Student: The target is an OB-fold nucleic acid binding domain-containing protein from Enterobacteriaceae, possibly just one domain of it: RYEDRTQLYKIGDLLPAIYATVEGEVLNCNISFGGRRMMTCQISDGTGILTMRFFNFNAAMKNSLATGRRVTAYGEIKRGNHGAEIIH

The starting minibinder is: ELSISIRFEGGRLVLNMPEEDPSRRERIRHYRRTIRRIREFLELIKSFREIFERFSSAFDGDGEITREQFLDQLDELIEFLKELLEDLQ

Here is the predicted structure of the unmutated complex.
């Protein structure tokens, strides 16, 4: 069976190279500059921290990721410098 | 309470702007305060950029970025803050 996008994974259970849907609370959201601007958002479900990186974003998207906001994310899990991450 | 800050990390300016959901009774005041603080921060960064441009010729780093790259990053930050204000107003 193909990957089931409706199945929620615990962030602490994520392994690289799988596609997963996770739900968590936004911990922080930062924007870096210099060439290609990037937004980095960390979320947690209490079992771990998932990093989401966005290269194509606007101010409205930043405003939607307020600390404490509960969000759902889907994507391929990659190994980053600080653990599991999804690049959007 | 909105805390806007910047830091320099790995050759890049990083904007940190955490927000908290205000109570329903305080949403209008929080919204106006947020706009005001972003405007104040934008003016501070614009002033810093102008001072840096005029007086930093002796501060060329041999580190991670050039003076011109740093000025470009300040300009990127300024433009993002303007976009943010435009979205909020």
């Amino acid at each position: 069976r193909y990957e089931d996008r409706t199945q929620l994974y615990k962030i602490g259970d994520l392994l690289p190279a799988i596609y997963a849907t996770v739900e968590g609370e936004v911990l922080n959201c930062n924007i870096s500059f210099g060439g290609r601007r990037m937004m980095t958002c960390q979320i947690s479900d209490g079992t771990g921290i998932l990093t989401m990186r966005f290269f194509n974003f606007n101010a409205a998207m930043k405003n939607s990721l307020a600390t404490g906001r509960r969000v759902t994310a889907y994507g391929e899990i990659k190994r980053g410098n600080h653990g599991a991450e999804i690049i959007h | 309470e909105l805390s806007i800050s910047i830091r320099f990390e790995g050759g890049r300016l990083v904007l940190n702007m955490p927000e908290e959901d205000p109570s329903r009774r305080e949403r209008i005041r929080h919204y106006r305060r947020t706009i005001r603080r972003i405007r104040e921060f934008l003016e501070l960064i614009k002033s810093f950029r102008e001072i840096f441009e005029r007086f930093s010729s002796a501060f060329d780093g041999d580190g991670e970025i050039t003076r011109e790259q740093f000025l470009d990053q300040l300009d990127e930050l300024i433009e993002f803050l303007k976009e943010l204000l435009e979205d909020l107003q």

Where do they meet?

Tutor: The binder's second strand pairs with the target's backbone at Ile31, Phe33 and Thr67. Its second helix covers target Phe33 and the helical patch from Ala59 to Asn63. All structures here, and all verdicts on binding, are computed rather than measured.

Student: Binder Glu76 touches target Phe33 and hydrogen-bonds to the Gly34 and Gly35 backbone, while binder Phe80 contacts target Ile31, Phe33, Ala59 and Lys62. How would E76Q with F80L fare?

Tutor: Likely on par with the start, which we keep. Gln76 still bonds to the target loop, and Leu80 retains Ile31 and Phe33, perhaps preserving the essential packing.

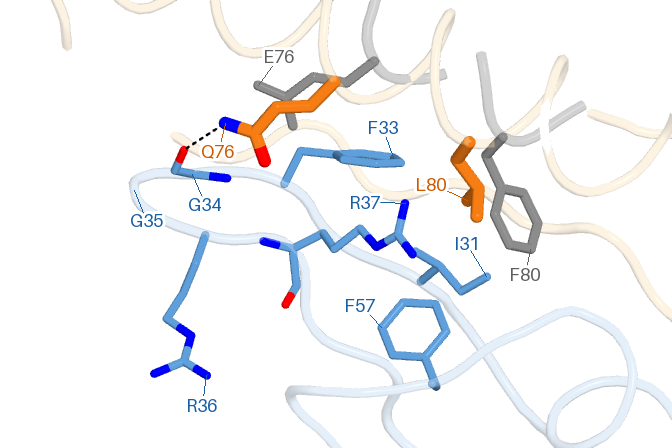
F80L and E76Q near target Ile31, Phe33 and Gly34, with old side chains gray, new ones orange and target residues blue. Only one of the repeated predictions is pictured each time, with dashes for its possible hydrogen bonds; only those that persist from model to model count as bonds in the text.

Student: Binder Asp21 forms a salt bridge with target Arg69, and binder Gln73 lies against target Phe33 and Gly34. Do D21N and Q73L reduce binding?

Tutor: No, predicted binding holds, and the start stays. Asn21 trades the bridge for contact with target Gly68, and Leu73 keeps Phe33. The bridge appears dispensable.

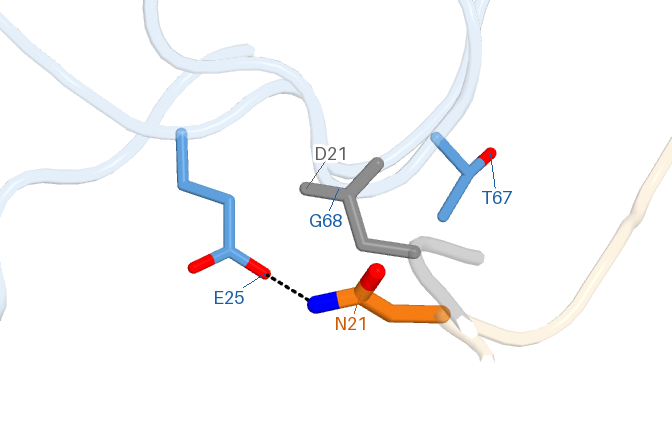
D21N near target Thr67 and Gly68, with the old binder laid onto the new pose.

Student: What does D21V, replacing that same bridging aspartate, do to the interaction?

Tutor: It tightens it in the prediction, giving the best design so far. Val21 rests against target Gly68, and the binder's helix gains contacts with target Phe57, Lys62 and Asn63. A small nonpolar group may suit this spot, though the asparagine variant shares several of these contacts, so they explain the gain only partly.

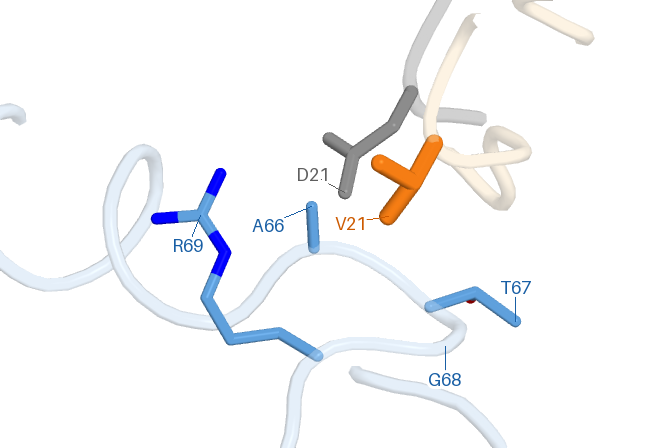
D21V beside target Ala66, Thr67, Gly68 and Arg69.

Student: Binder Thr34 and Ser47, in the first helix, have no lasting target contacts. Any benefit from T34V with S47R?

Tutor: No predicted benefit, no harm, so neither is kept. The new side chains also stay clear of the target, which probably explains it.

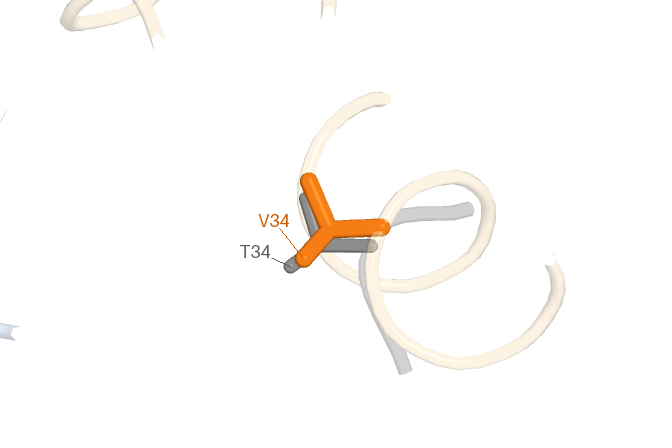
T34V, with no target residue close enough to draw.

Student: Binder Arg12 touches target Phe33 and hydrogen-bonds to the Phe33 and Gly34 backbone. Binder Leu15 pairs with target Ile31. Does R12K with L15A enhance binding?

Tutor: No, it reduces predicted binding. Ala15 keeps the backbone pairing, but Lys12 only grazes the loop. Lysine may be unable to reproduce arginine's hydrogen bonding, although shrinking Leu15 could also cost something.

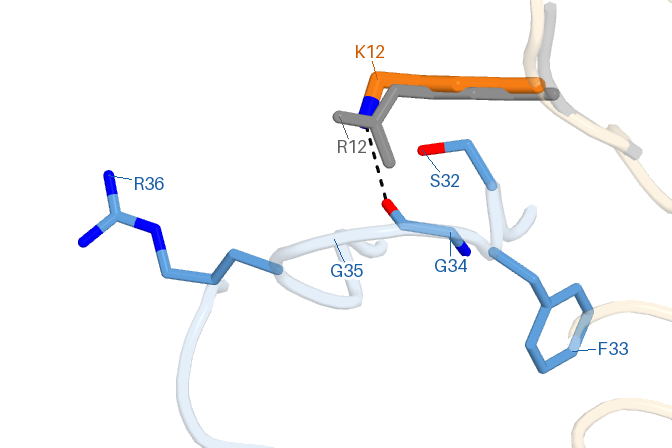
R12K beside target Ser32 through Arg36.

Student: Does Q73M, replacing the binder glutamine against target Phe33 and Gly34, outperform the best design so far?

Tutor: No, they are predicted to perform alike, so Gln73 stays. Met73 touches only Gly34. With leucine also tolerated, this position seems undemanding.

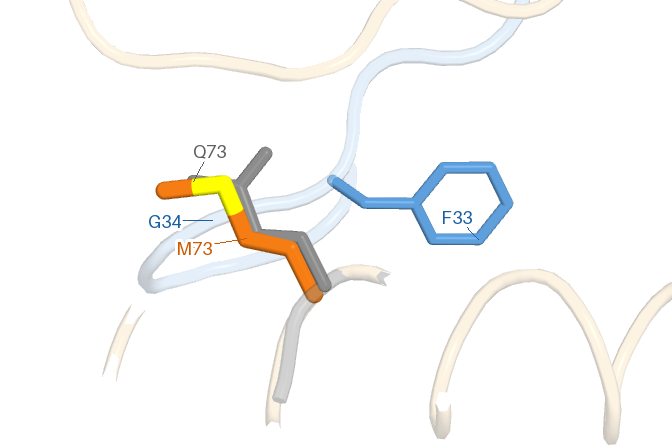
Q73M beside target Phe33 and Gly34.

Student: Binder Glu20 brushes target Thr67, and binder Leu77 sits against target Phe33. How would E20D with L77E fare?

Tutor: Likely far worse, with no reliable bound arrangement emerging. I suspect the cost of burying a carboxylate against an aromatic ring, but this pair doesn't isolate L77E.

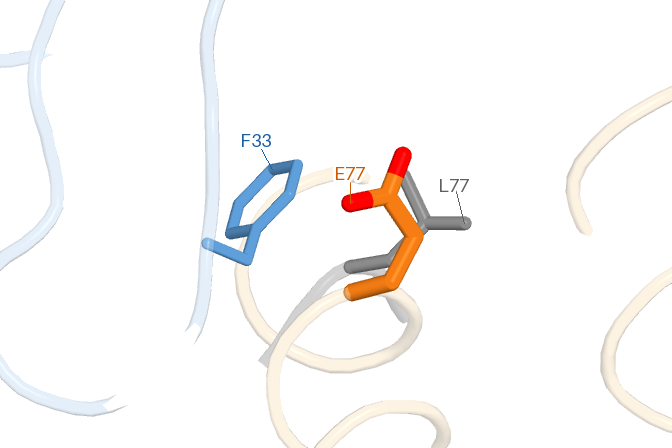
L77E near target Phe33, with the variant laid onto the earlier design's pose.

Student: Besides Glu20's light touch on target Thr67, binder Glu83 now only skims target Arg37 and Ala59. Do E20Q and E83A reduce binding?

Tutor: No, it is expected to hold, and neither is adopted. Gln20 makes no lasting contact, and Ala83 just reaches Ala59. Both charges seem to contribute little.

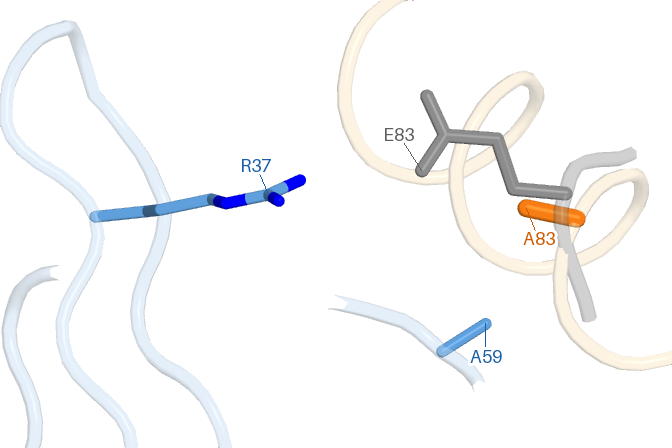
E83A near target Arg37 and Ala59.

Student: Binder Val14 lies against target Asn30 and Ser32. What does V14T do, together with E20V near target Thr67?

Tutor: Nothing notable in the prediction, so we keep neither. Thr14 retains Asn30, and Val20 hardly meets Thr67. Threonine shares valine's branched, strand-friendly shape, which may be enough.

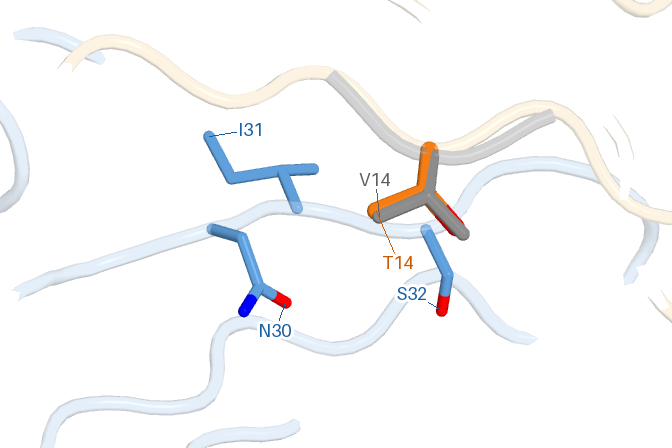
V14T beside target Asn30, Ile31 and Ser32.

Student: Binder Arg12 bonds to the target loop, and Phe80 now contacts target Ile31, Phe33, Arg37, Phe57, Ala59 and Lys62. Any benefit from R12L with F80Q?

Tutor: None. The pair is a large predicted liability, leaving no dependable model of the complex. Leucine cannot make arginine's side-chain hydrogen bonds, and glutamine puts a polar group into a largely nonpolar patch. Either could be responsible.

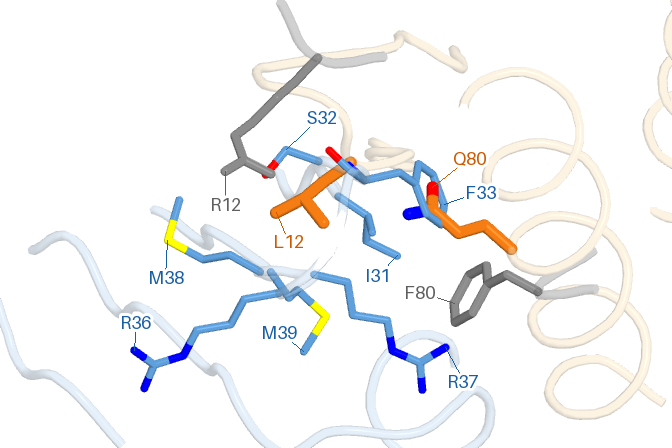
F80Q and R12L near target Ile31, Phe33 and Arg37, with the variant laid onto the earlier design's pose.

Student: Binder Pro18 grazes target Thr67, while Glu19 touches target Ala66 and pairs with the Thr67 backbone. Does P18N with E19I enhance binding?

Tutor: Yes, it enhances predicted binding, and both join Val21 in the best design so far. Asn18 contacts target Asn28 and hydrogen-bonds to the Cys29 backbone, while Ile19 keeps the Thr67 pairing. Removing proline frees a backbone NH, and isoleucine favors strands, so either may steady this stretch.

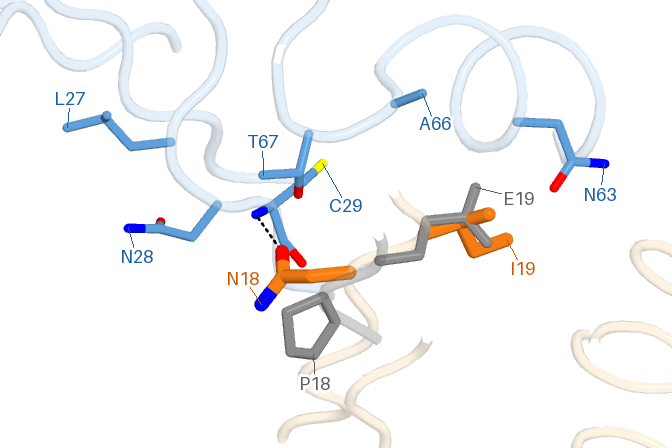
P18N and E19I near target Asn28, Cys29, Ala66 and Thr67.

Student: Does R12L alone, replacing the arginine bonded to target Phe33 and Gly34, outperform that design?

Tutor: No, it is predicted to underperform. Leu12 rests on target Ser32 and Gly34 without those hydrogen bonds. Together with the lysine variant, this suggests the loop's backbone prefers arginine's guanidinium group.

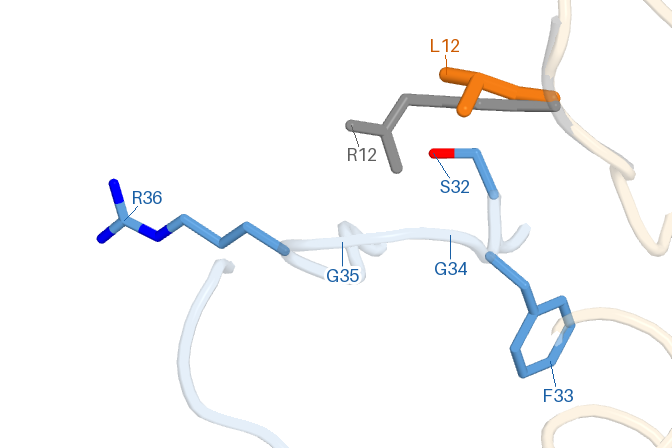
R12L beside target Ser32 through Arg36.

Student: Binder Met17 makes a backbone hydrogen bond to target Lys62, and Leu77 meets target Phe33. How would M17L with L77M fare?

Tutor: Likely better, and both enter the best design so far. The new residues keep those contacts, while binder Leu84 shifts from target Ala59 and Lys62 to Asn63, gaining a backbone hydrogen bond. Subtle repacking may seat the helix better, but neither edit can be credited alone.

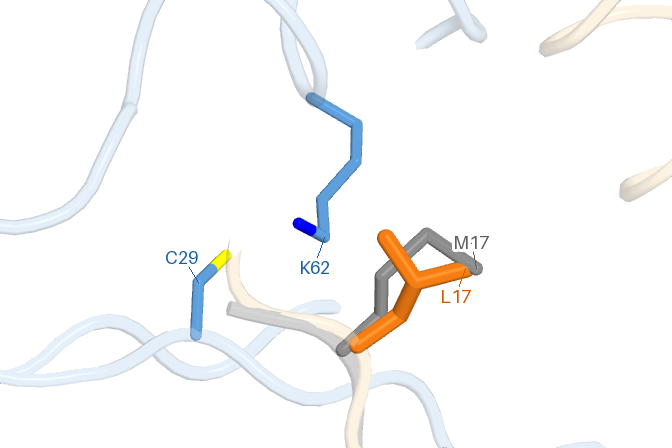
M17L near target Cys29 and Lys62.

Student: Binder Glu76 and Met77 both touch target Phe33, and Glu76 bonds to the Gly34 backbone. Do E76I and M77W reduce binding?

Tutor: Yes, sharply in the prediction, with no trustworthy placement of the binder. Isoleucine forfeits the side-chain hydrogen bond, and tryptophan may crowd Phe33. Their effects can't be separated.

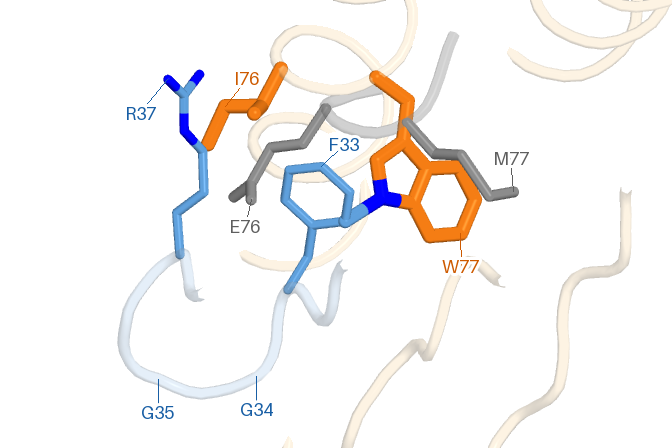
E76I and M77W near target Phe33, Gly34, Gly35 and Arg37.

Student: Binder Glu20 now rests against target Thr67. What does E20P do?

Tutor: The modelled interaction holds, and Glu20 stays. Pro20 only brushes target Ala66 and Thr67. This loop position apparently accommodates even a rigid ring.

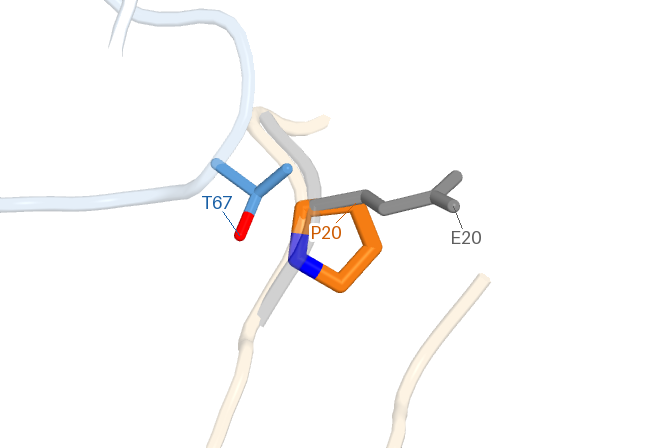
E20P beside target Thr67.

Student: Binder Gln69 has no lasting target contact, while Asp87 touches target Ala60 and hydrogen-bonds to Asn63. Any benefit from Q69E with D87E?

Tutor: Neither benefit nor harm is predicted, so they are left out. Glu69 stays away, and Glu87 contacts target Ala59, Ala60 and Asn63 without the hydrogen bond. Extra packing may offset that loss.

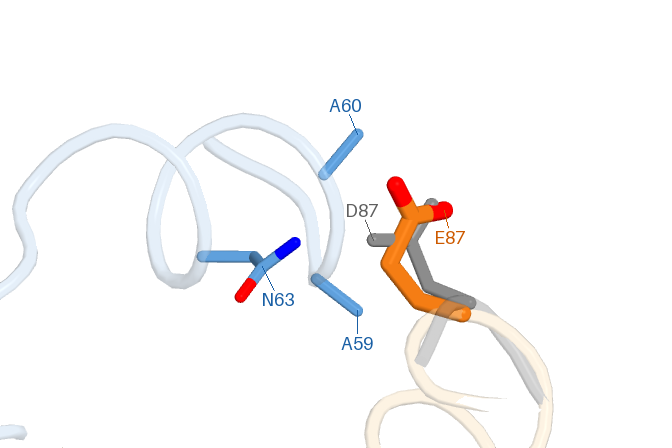
D87E beside target Ala59, Ala60 and Asn63.

Student: Binder Glu1 and Ser23 sit in loops with no consistent target contact. Does E1N with S23E enhance binding?

Tutor: No, predicted binding is unaltered, probably because both replacements also stay off the interface. Neither is kept.

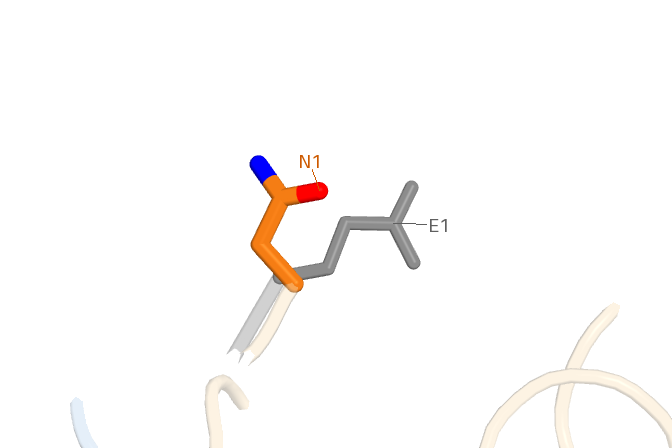
E1N, with no target residue close enough to draw.

Student: Which design is best overall?

Tutor: The one carrying M17L, P18N, E19I, D21V and L77M. It is predicted to bind far better than the start, with a confidently modelled interface: ELSISIRFEGGRLVLNLNIEVPSRRERIRHYRRTIRRIREFLELIKSFREIFERFSSAFDGDGEITREQFLDQLDEMIEFLKELLEDLQ

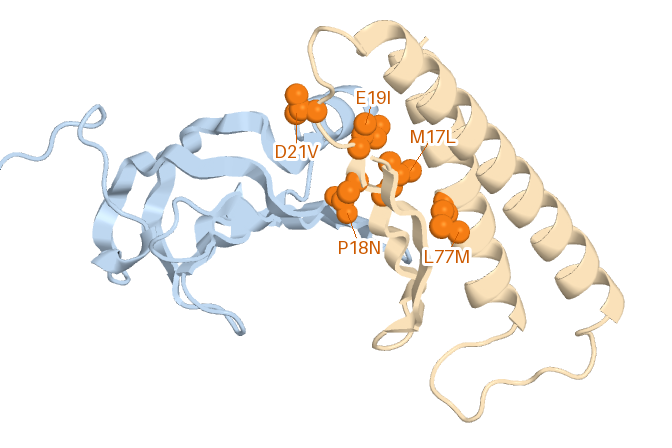
The whole final complex, with the target pale blue, the binder pale orange and side chains that differ from the start as orange spheres.

Student: So what does this target want from a binder?

Tutor: The predictions favor backbone pairing from binder positions 13 and 15 to target Phe33 and Ile31, and from 19 and 21 to target Thr67. Along that stretch they favor Arg12 bonding to the Phe33 and Gly34 backbone, Asn18 together with Ile19, and a small nonpolar Val21 against target Gly68.

In the helix they favor nonpolar side chains around target Phe33: methionine at 77, paired with Leu17, and phenylalanine at 80, where leucine also seems acceptable. Position 76 appears to suit a polar group that can bond to the Gly34 backbone, while Leu84, Asp87 and Leu88 meet target Asn63. Binder positions 20, 73 and 83 look permissive.

They argue against replacing Arg12. On the less certain evidence of paired edits, they also disfavor charge or great bulk at 77, a polar residue at 80 and a nonpolar one at 76.